Researcher: This site on a Mammaliicoccus thioredoxin family protein mixes nonpolar side chains with charges and exposed backbone. A nanobody must cover the former without stranding the latter.

The target is MTKNLLFGSPTCQPCKALKEKLVDLGYEFEYVDCAETPDMAAKYGVMSTPTLIKVDENGATIKRVTGQGAAFAMAQEDK

The starting nanobody is QVQLVESGGGLAQAGGSLRLSCAASGRTLSDYIVAWFRQPPGKEREFVAAGLWILGRTYYADSVKGRFTISRDNAKNTVYLQMNSLKPEDTAVYYCAARDYSYFGGSEEDTYWGQGTQVTVSS

Predicted structure:
Amino acid sequence: MTKNLLFGSPTCQPCKALKEKLVDLGYEFEYVDCAETPDMAAKYGVMSTPTLIKVDENGATIKRVTGQGAAFAMAQEDK
Amino acid sequence: QVQLVESGGGLAQAGGSLRLSCAASGRTLSDYIVAWFRQPPGKEREFVAAGLWILGRTYYADSVKGRFTISRDNAKNTVYLQMNSLKPEDTAVYYCAARDYSYFGGSEEDTYWGQGTQVTVSS
Repeated sequence: MTKNLLFGSPTCQPCKALKEKLVDLGYEFEYVDCAETPDMAAKYGVMSTPTLIKVDENGATIKRVTGQGAAFAMAQEDK
Repeated sequence: QVQLVESGGGLAQAGGSLRLSCAASGRTLSDYIVAWFRQPPGKEREFVAAGLWILGRTYYADSVKGRFTISRDNAKNTVYLQMNSLKPEDTAVYYCAARDYSYFGGSEEDTYWGQGTQVTVSS
């Protein structure tokens, strides 16, 4: 019902590192490339990457954090 | 470098209206995602509205849809937030932020923030 959106971009080294860590953690997420879909970034007010957002079934934000460290911490608590 | 200055905040009655302005200097905002955030007292900063005008798109948080409208005036390099049907829950410091959408990197240093303008809505 809920899902996790990881906002990143091709030029974002912290995003690559975070993505690998979340995979290793077994954390389920959908990767959103802000360069390919700037409308998704605007929709959720993503002003920097990485940003991790948990959304409900209607796409409404339940929780969000920005930055590699905060996002990994959020994922650990959520796992 | 972009500088953003918010204005137009103040005291309003419930049901009233205010219009906030976000004036930019340094560079034009036409290539930017421009967003309004707000920080209610004792709470985290939250997303309010965003404009992606290269695509002709605007977006709103559910709590403000139908009441707030984001718009821009390119000649003045200014983005507005028209706030109608104000509620006490809208009380917050409102910030505008801008990011060049063609350089989505991983650093908050590529995002410009204003200093904020206080909005207080009394019942």

Modeller: Structures here are computed, and every binding verdict is a prediction from a modelled interface, not a measurement. Numbering is sequential along each chain, not an antibody scheme. Each round is compared with the parent sequence, the best design so far.

Researcher: Would L52->I, in the binder's CDR2, loosen its grip?

Modeller: Yes, its predicted grip loosens. Isoleucine keeps leucine's contacts with target P38 and A42 but loses D39. Branching nearer the backbone may shift the fit against this helix.

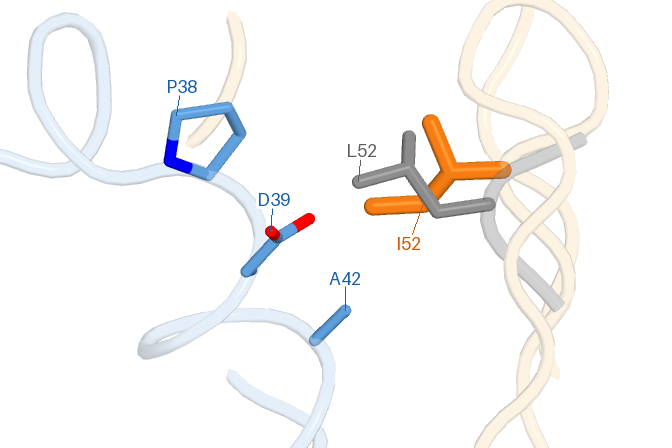
L52->I near target P38, D39 and A42, with the old side chain gray, the new orange and target residues blue. The close-ups each come from a single predicted structure, whose polar contacts are dashed; the discussion ignores those that don't recur across predictions.

Researcher: Weaker or stronger with F104->I, in CDR3?

Modeller: Weaker, as modelled. Phenylalanine rests on target C34, A41 and T49, while its backbone hydrogen-bonds to S9 and T11. Isoleucine retains only C34, probably lacking the ring's reach.

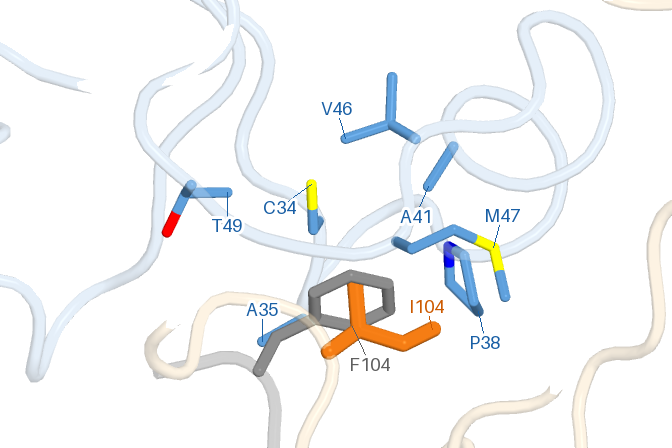
F104->I near target C34, A41 and T49.

Researcher: Do I33->W in CDR1 and A50->V in CDR2 make a poorer binder?

Modeller: Yes, far poorer in prediction. Both original residues lie against target A42, with I33 also on A41, and the variant cannot be placed reliably. Crowding is plausible, but either edit could be responsible.

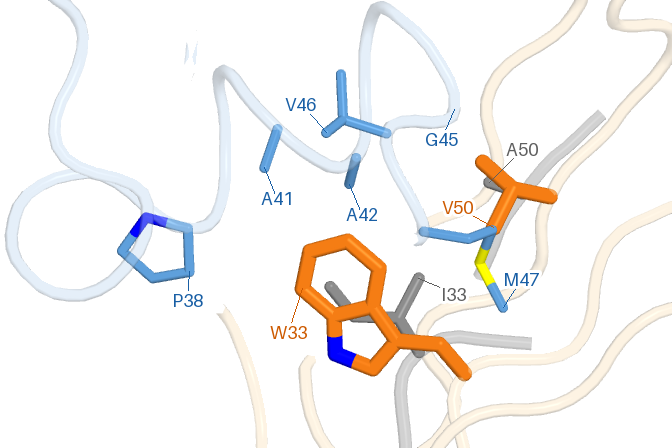
I33->W and A50->V near target A41, A42 and M47.

Researcher: My colleague thinks L52->E binds more poorly. Is that true?

Modeller: Yes, it is predicted to be much worse, with no trustworthy binding arrangement. Replacing leucine beside target D39 with another acid probably brings repulsion and sacrifices nonpolar contact.

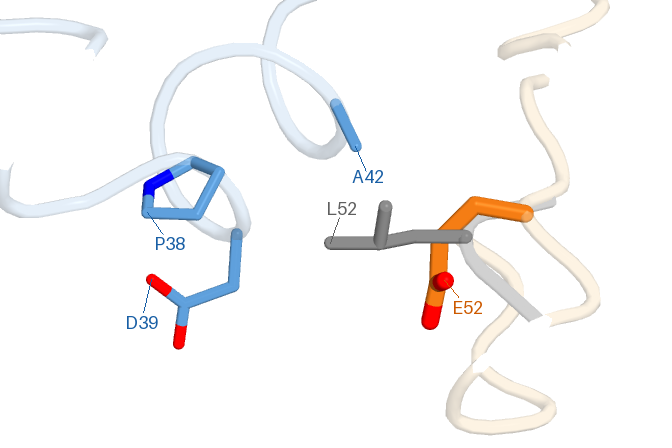
L52->E near target P38, D39 and A42.

Researcher: Would I33->T lose grip?

Modeller: Yes, the modelled grip loosens. Isoleucine covers target A41 and A42, whereas threonine only grazes A42 and M47, and binder A50 leaves A42. Threonine seems too small and polar here.

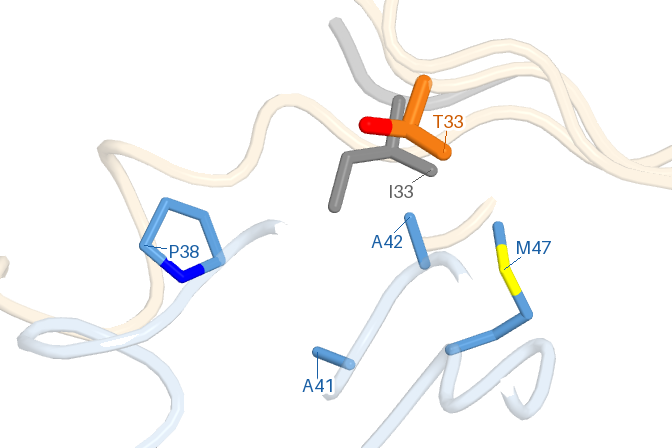
I33->T near target A41, A42 and M47.

Researcher: Weaker or stronger with A97->P, in CDR3?

Modeller: Predicted weaker. Proline sits against target M47, which alanine only brushes, and binder Y103 and F104 gain contacts. However, binder I33 and A50 lose target A42, and F104 loses its bond to S9. The rigid ring may reposition the loop.

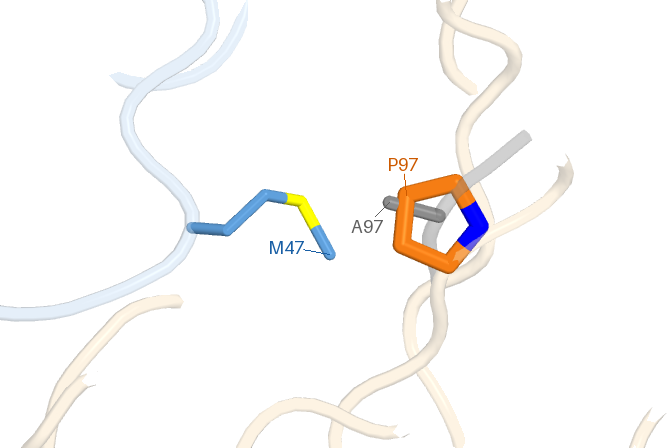
A97->P near target M47.

Researcher: Is the variant with L55->R in CDR2 and G105->T in CDR3 a poorer binder?

Modeller: No, it is predicted to be better, and becomes the parent sequence. Leucine hardly reaches target D39; arginine forms a salt bridge with it and contacts P38. Binder R57 adds another bridge to D39, and Y59 a hydrogen bond. Position 105 switches its backbone bond from target T49 to S9. Charge pairing plausibly helps, but neither edit is isolated.

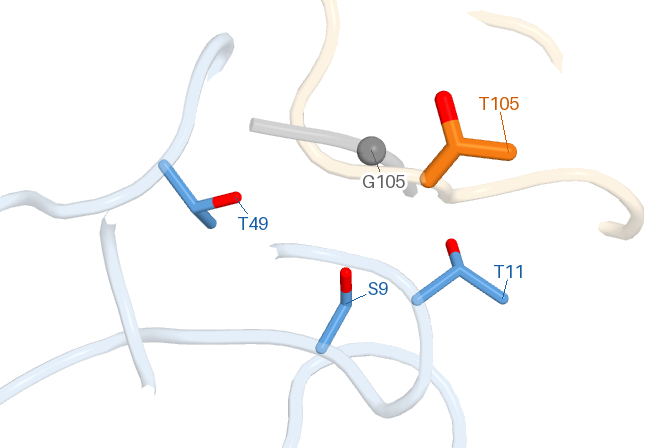
G105->T near target S9, T11 and T49.

Researcher: My colleague expects L52->R to bind more poorly. Do you agree?

Modeller: Yes, the prediction agrees. Like leucine, arginine contacts target P38, and it now salt-bridges D39. But binder R55, R57 and Y59 all lose their bonds to that aspartate, so the newcomer seems to displace its existing partners.

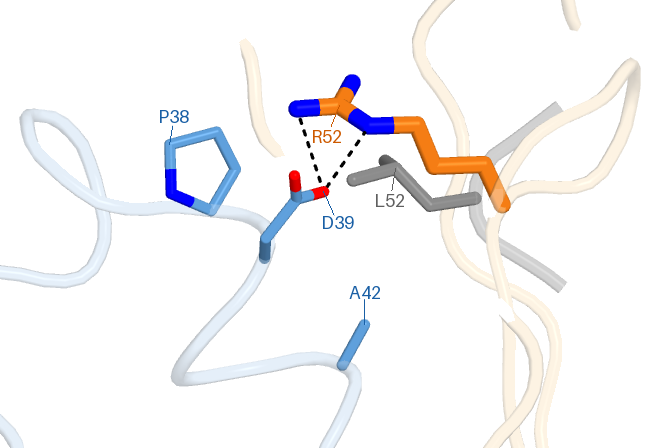
L52->R near target P38, D39 and A42.

Researcher: Would I33->F with R57->Y, in CDR2, loosen the grip?

Modeller: Yes, sharply in the model. Phenylalanine extends beyond target A42 to G45 and M47, while tyrosine merely leans on D39, replacing a salt bridge. Binder F47, A50 and L52 lose contacts with the target helix. Added bulk may pry the surfaces apart, though the edits' effects cannot be separated.

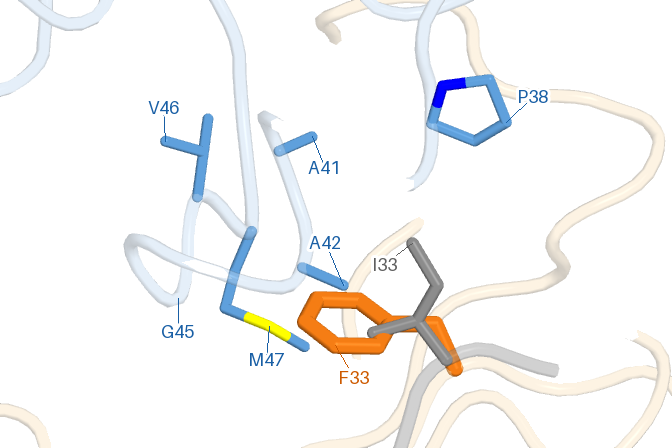
I33->F near target A42, G45 and M47.

Researcher: Weaker or stronger with R99->Y and T111->N, both in CDR3?

Modeller: Weaker, by prediction. Both original residues touch target M47 and hydrogen-bond to its backbone. Asparagine does likewise, while tyrosine moves its bond to V46 and touches both residues. These contacts do not explain the decline.

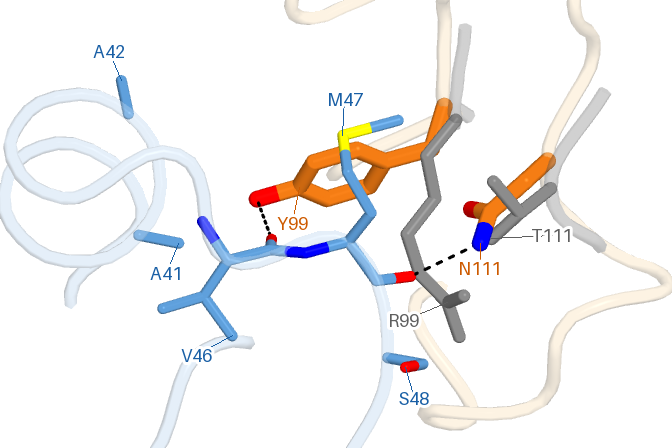
R99->Y and T111->N near target V46 and M47.

Researcher: Is R57->N a poorer binder?

Modeller: No, predicted binding is equivalent, and the parent sequence stays. Asparagine gives up the salt bridge to target D39 and finds no lasting contact. That bridge appears dispensable, perhaps because binder R55 already pairs with the charge.

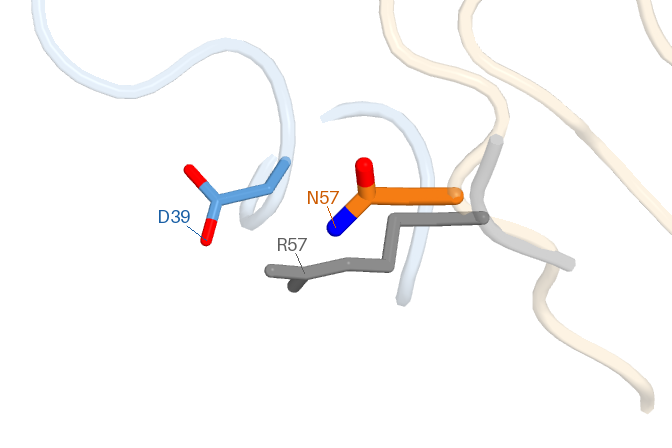
R57->N near target D39.

Researcher: My colleague suspects L52->I with T111->V binds more poorly. Is that so?

Modeller: No, predicted binding strengthens, and both edits carry forward. Isoleucine adds target A42 to leucine's P38 and D39. Valine loses threonine's hydrogen bond but stays against M47, a suitable nonpolar partner. Binder G106 gains a backbone bond to target T49. Since L52->I alone hurts the starting design, either valine supplies the gain or the changed surroundings now suit isoleucine.

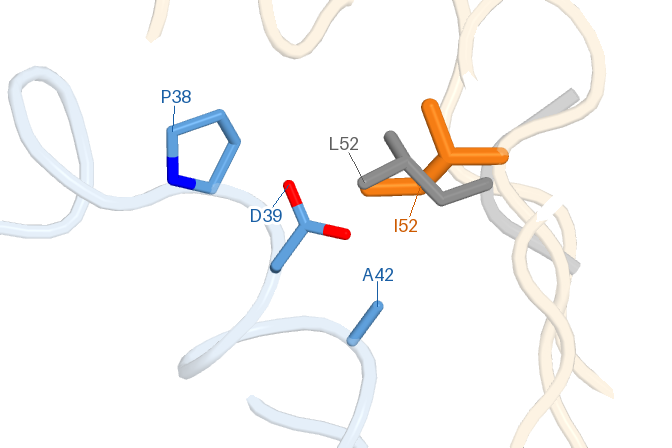
L52->I near target P38, D39 and A42.

Researcher: Would R99->V lose grip?

Modeller: No, the computed grip is about the same, so the parent sequence keeps arginine. Valine still touches target M47 without bonding to its backbone, suggesting that this hydrogen bond adds little.

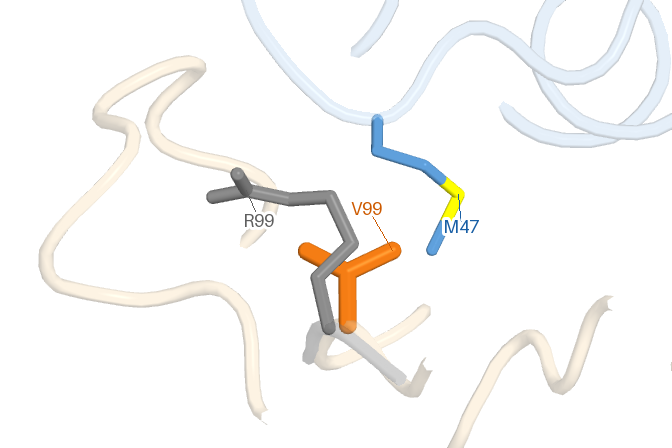
R99->V near target M47.

Researcher: Weaker or stronger with W53->F, in CDR2?

Modeller: Predicted stronger, and it joins the parent sequence. Neither ring touches the target consistently, although binder E108 gains a hydrogen bond to target S48. The effect is presumably indirect, and the contacts do not show how it arises.

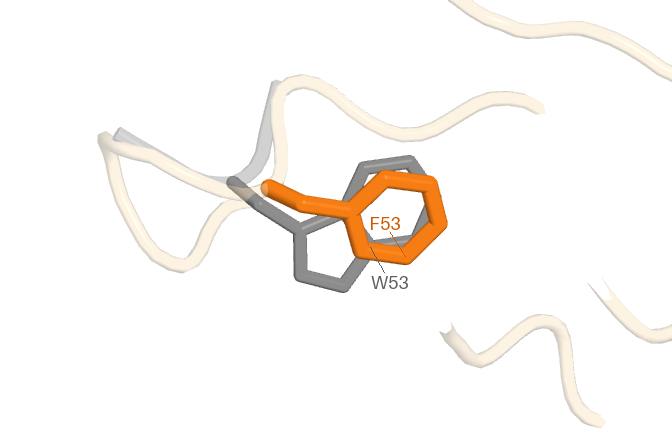
W53->F, with no target residue close enough to draw.

Researcher: Do Y32->F in CDR1 and S107->N in CDR3 give a poorer binder?

Modeller: Yes, poorer as modelled. Neither residue at 32 holds the target, and asparagine loses serine's faint contact with target S48. Binder F104 gains backbone bonds to S9 and T11 but leaves A35 and A41, while T105 loses its bond to S9. The new bonds apparently cannot compensate.

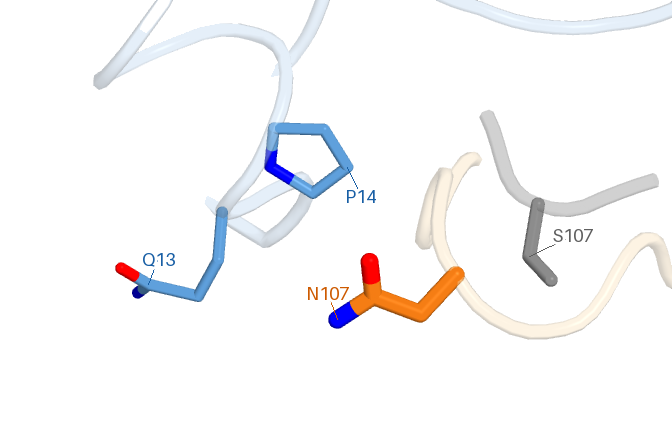
S107->N near target Q13 and P14, with the old binder laid onto the new pose.

Researcher: My colleague thinks F104->L binds more poorly. What is your view?

Modeller: The prediction supports that. Leucine makes a backbone bond to target T11 but gives up the ring's contacts with C34, A35 and A41. Binder Y103 takes over some, yet E108 loses its bond to S48. As with isoleucine, nonpolar character alone seems insufficient.

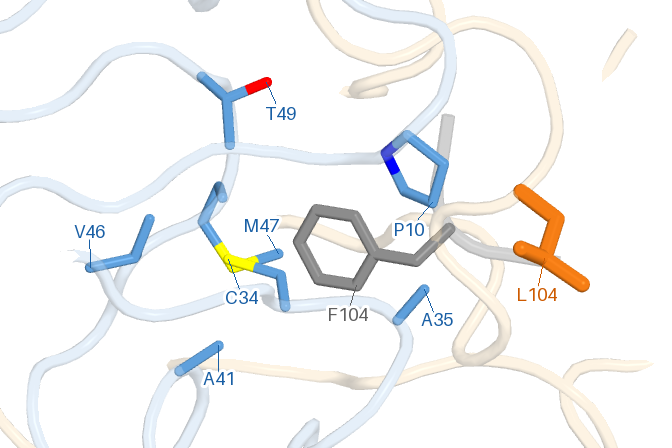
F104->L near target C34, A35 and A41.

Researcher: Would S107->N by itself loosen the grip?

Modeller: Yes, the predicted grip loosens even without Y32->F. The light touch on target S48 disappears, binder E108 no longer rests against S48, and F104 leaves A35. The larger side chain may disturb the loop.

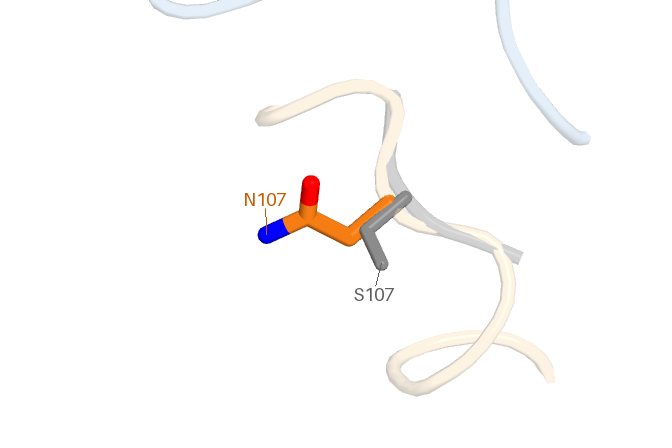
S107->N, with no target residue close enough to draw.

Researcher: Which design is best overall?

Modeller: The one carrying L52->I, W53->F, L55->R, G105->T and T111->V. It has a confidently modelled interface and is predicted to bind far better than the start.

Its sequence is QVQLVESGGGLAQAGGSLRLSCAASGRTLSDYIVAWFRQPPGKEREFVAAGIFIRGRTYYADSVKGRFTISRDNAKNTVYLQMNSLKPEDTAVYYCAARDYSYFTGSEEDVYWGQGTQVTVSS

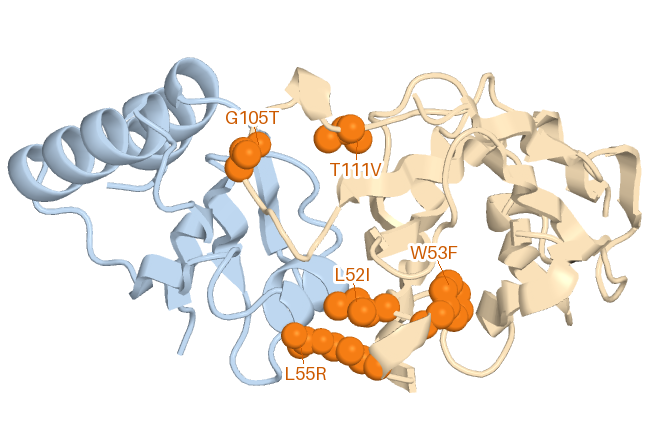
The final complex, with the target pale blue, the binder pale orange and side chains differing from the start as orange spheres.

Researcher: What does this target want from a binder?

Modeller: The predictions favor compact nonpolar residues against the target helix around A42: binder I33, A50 and isoleucine or leucine at 52. Target D39 suits an arginine at binder 55, supported by Y59, while the bridge from R57 appears optional.

They also favor binder F104's ring over target C34, A35 and A41, and nonpolar cover for M47 from binder F37, V111 and position 99, where arginine or valine serves. Framework F47 rests on target K43, Y44 and G45, though no edit tests it. Binder T105, G106 and E108 hydrogen-bond to target S9, T49 and S48, respectively. Away from direct contact, phenylalanine is preferred to tryptophan at binder 53.

On the binder, the predictions argue against either charge at 52, threonine at 33, proline at 97, aliphatic replacements at 104 and asparagine at 107. Aromatic bulk at 33 is also suspect, though it appears only in paired edits.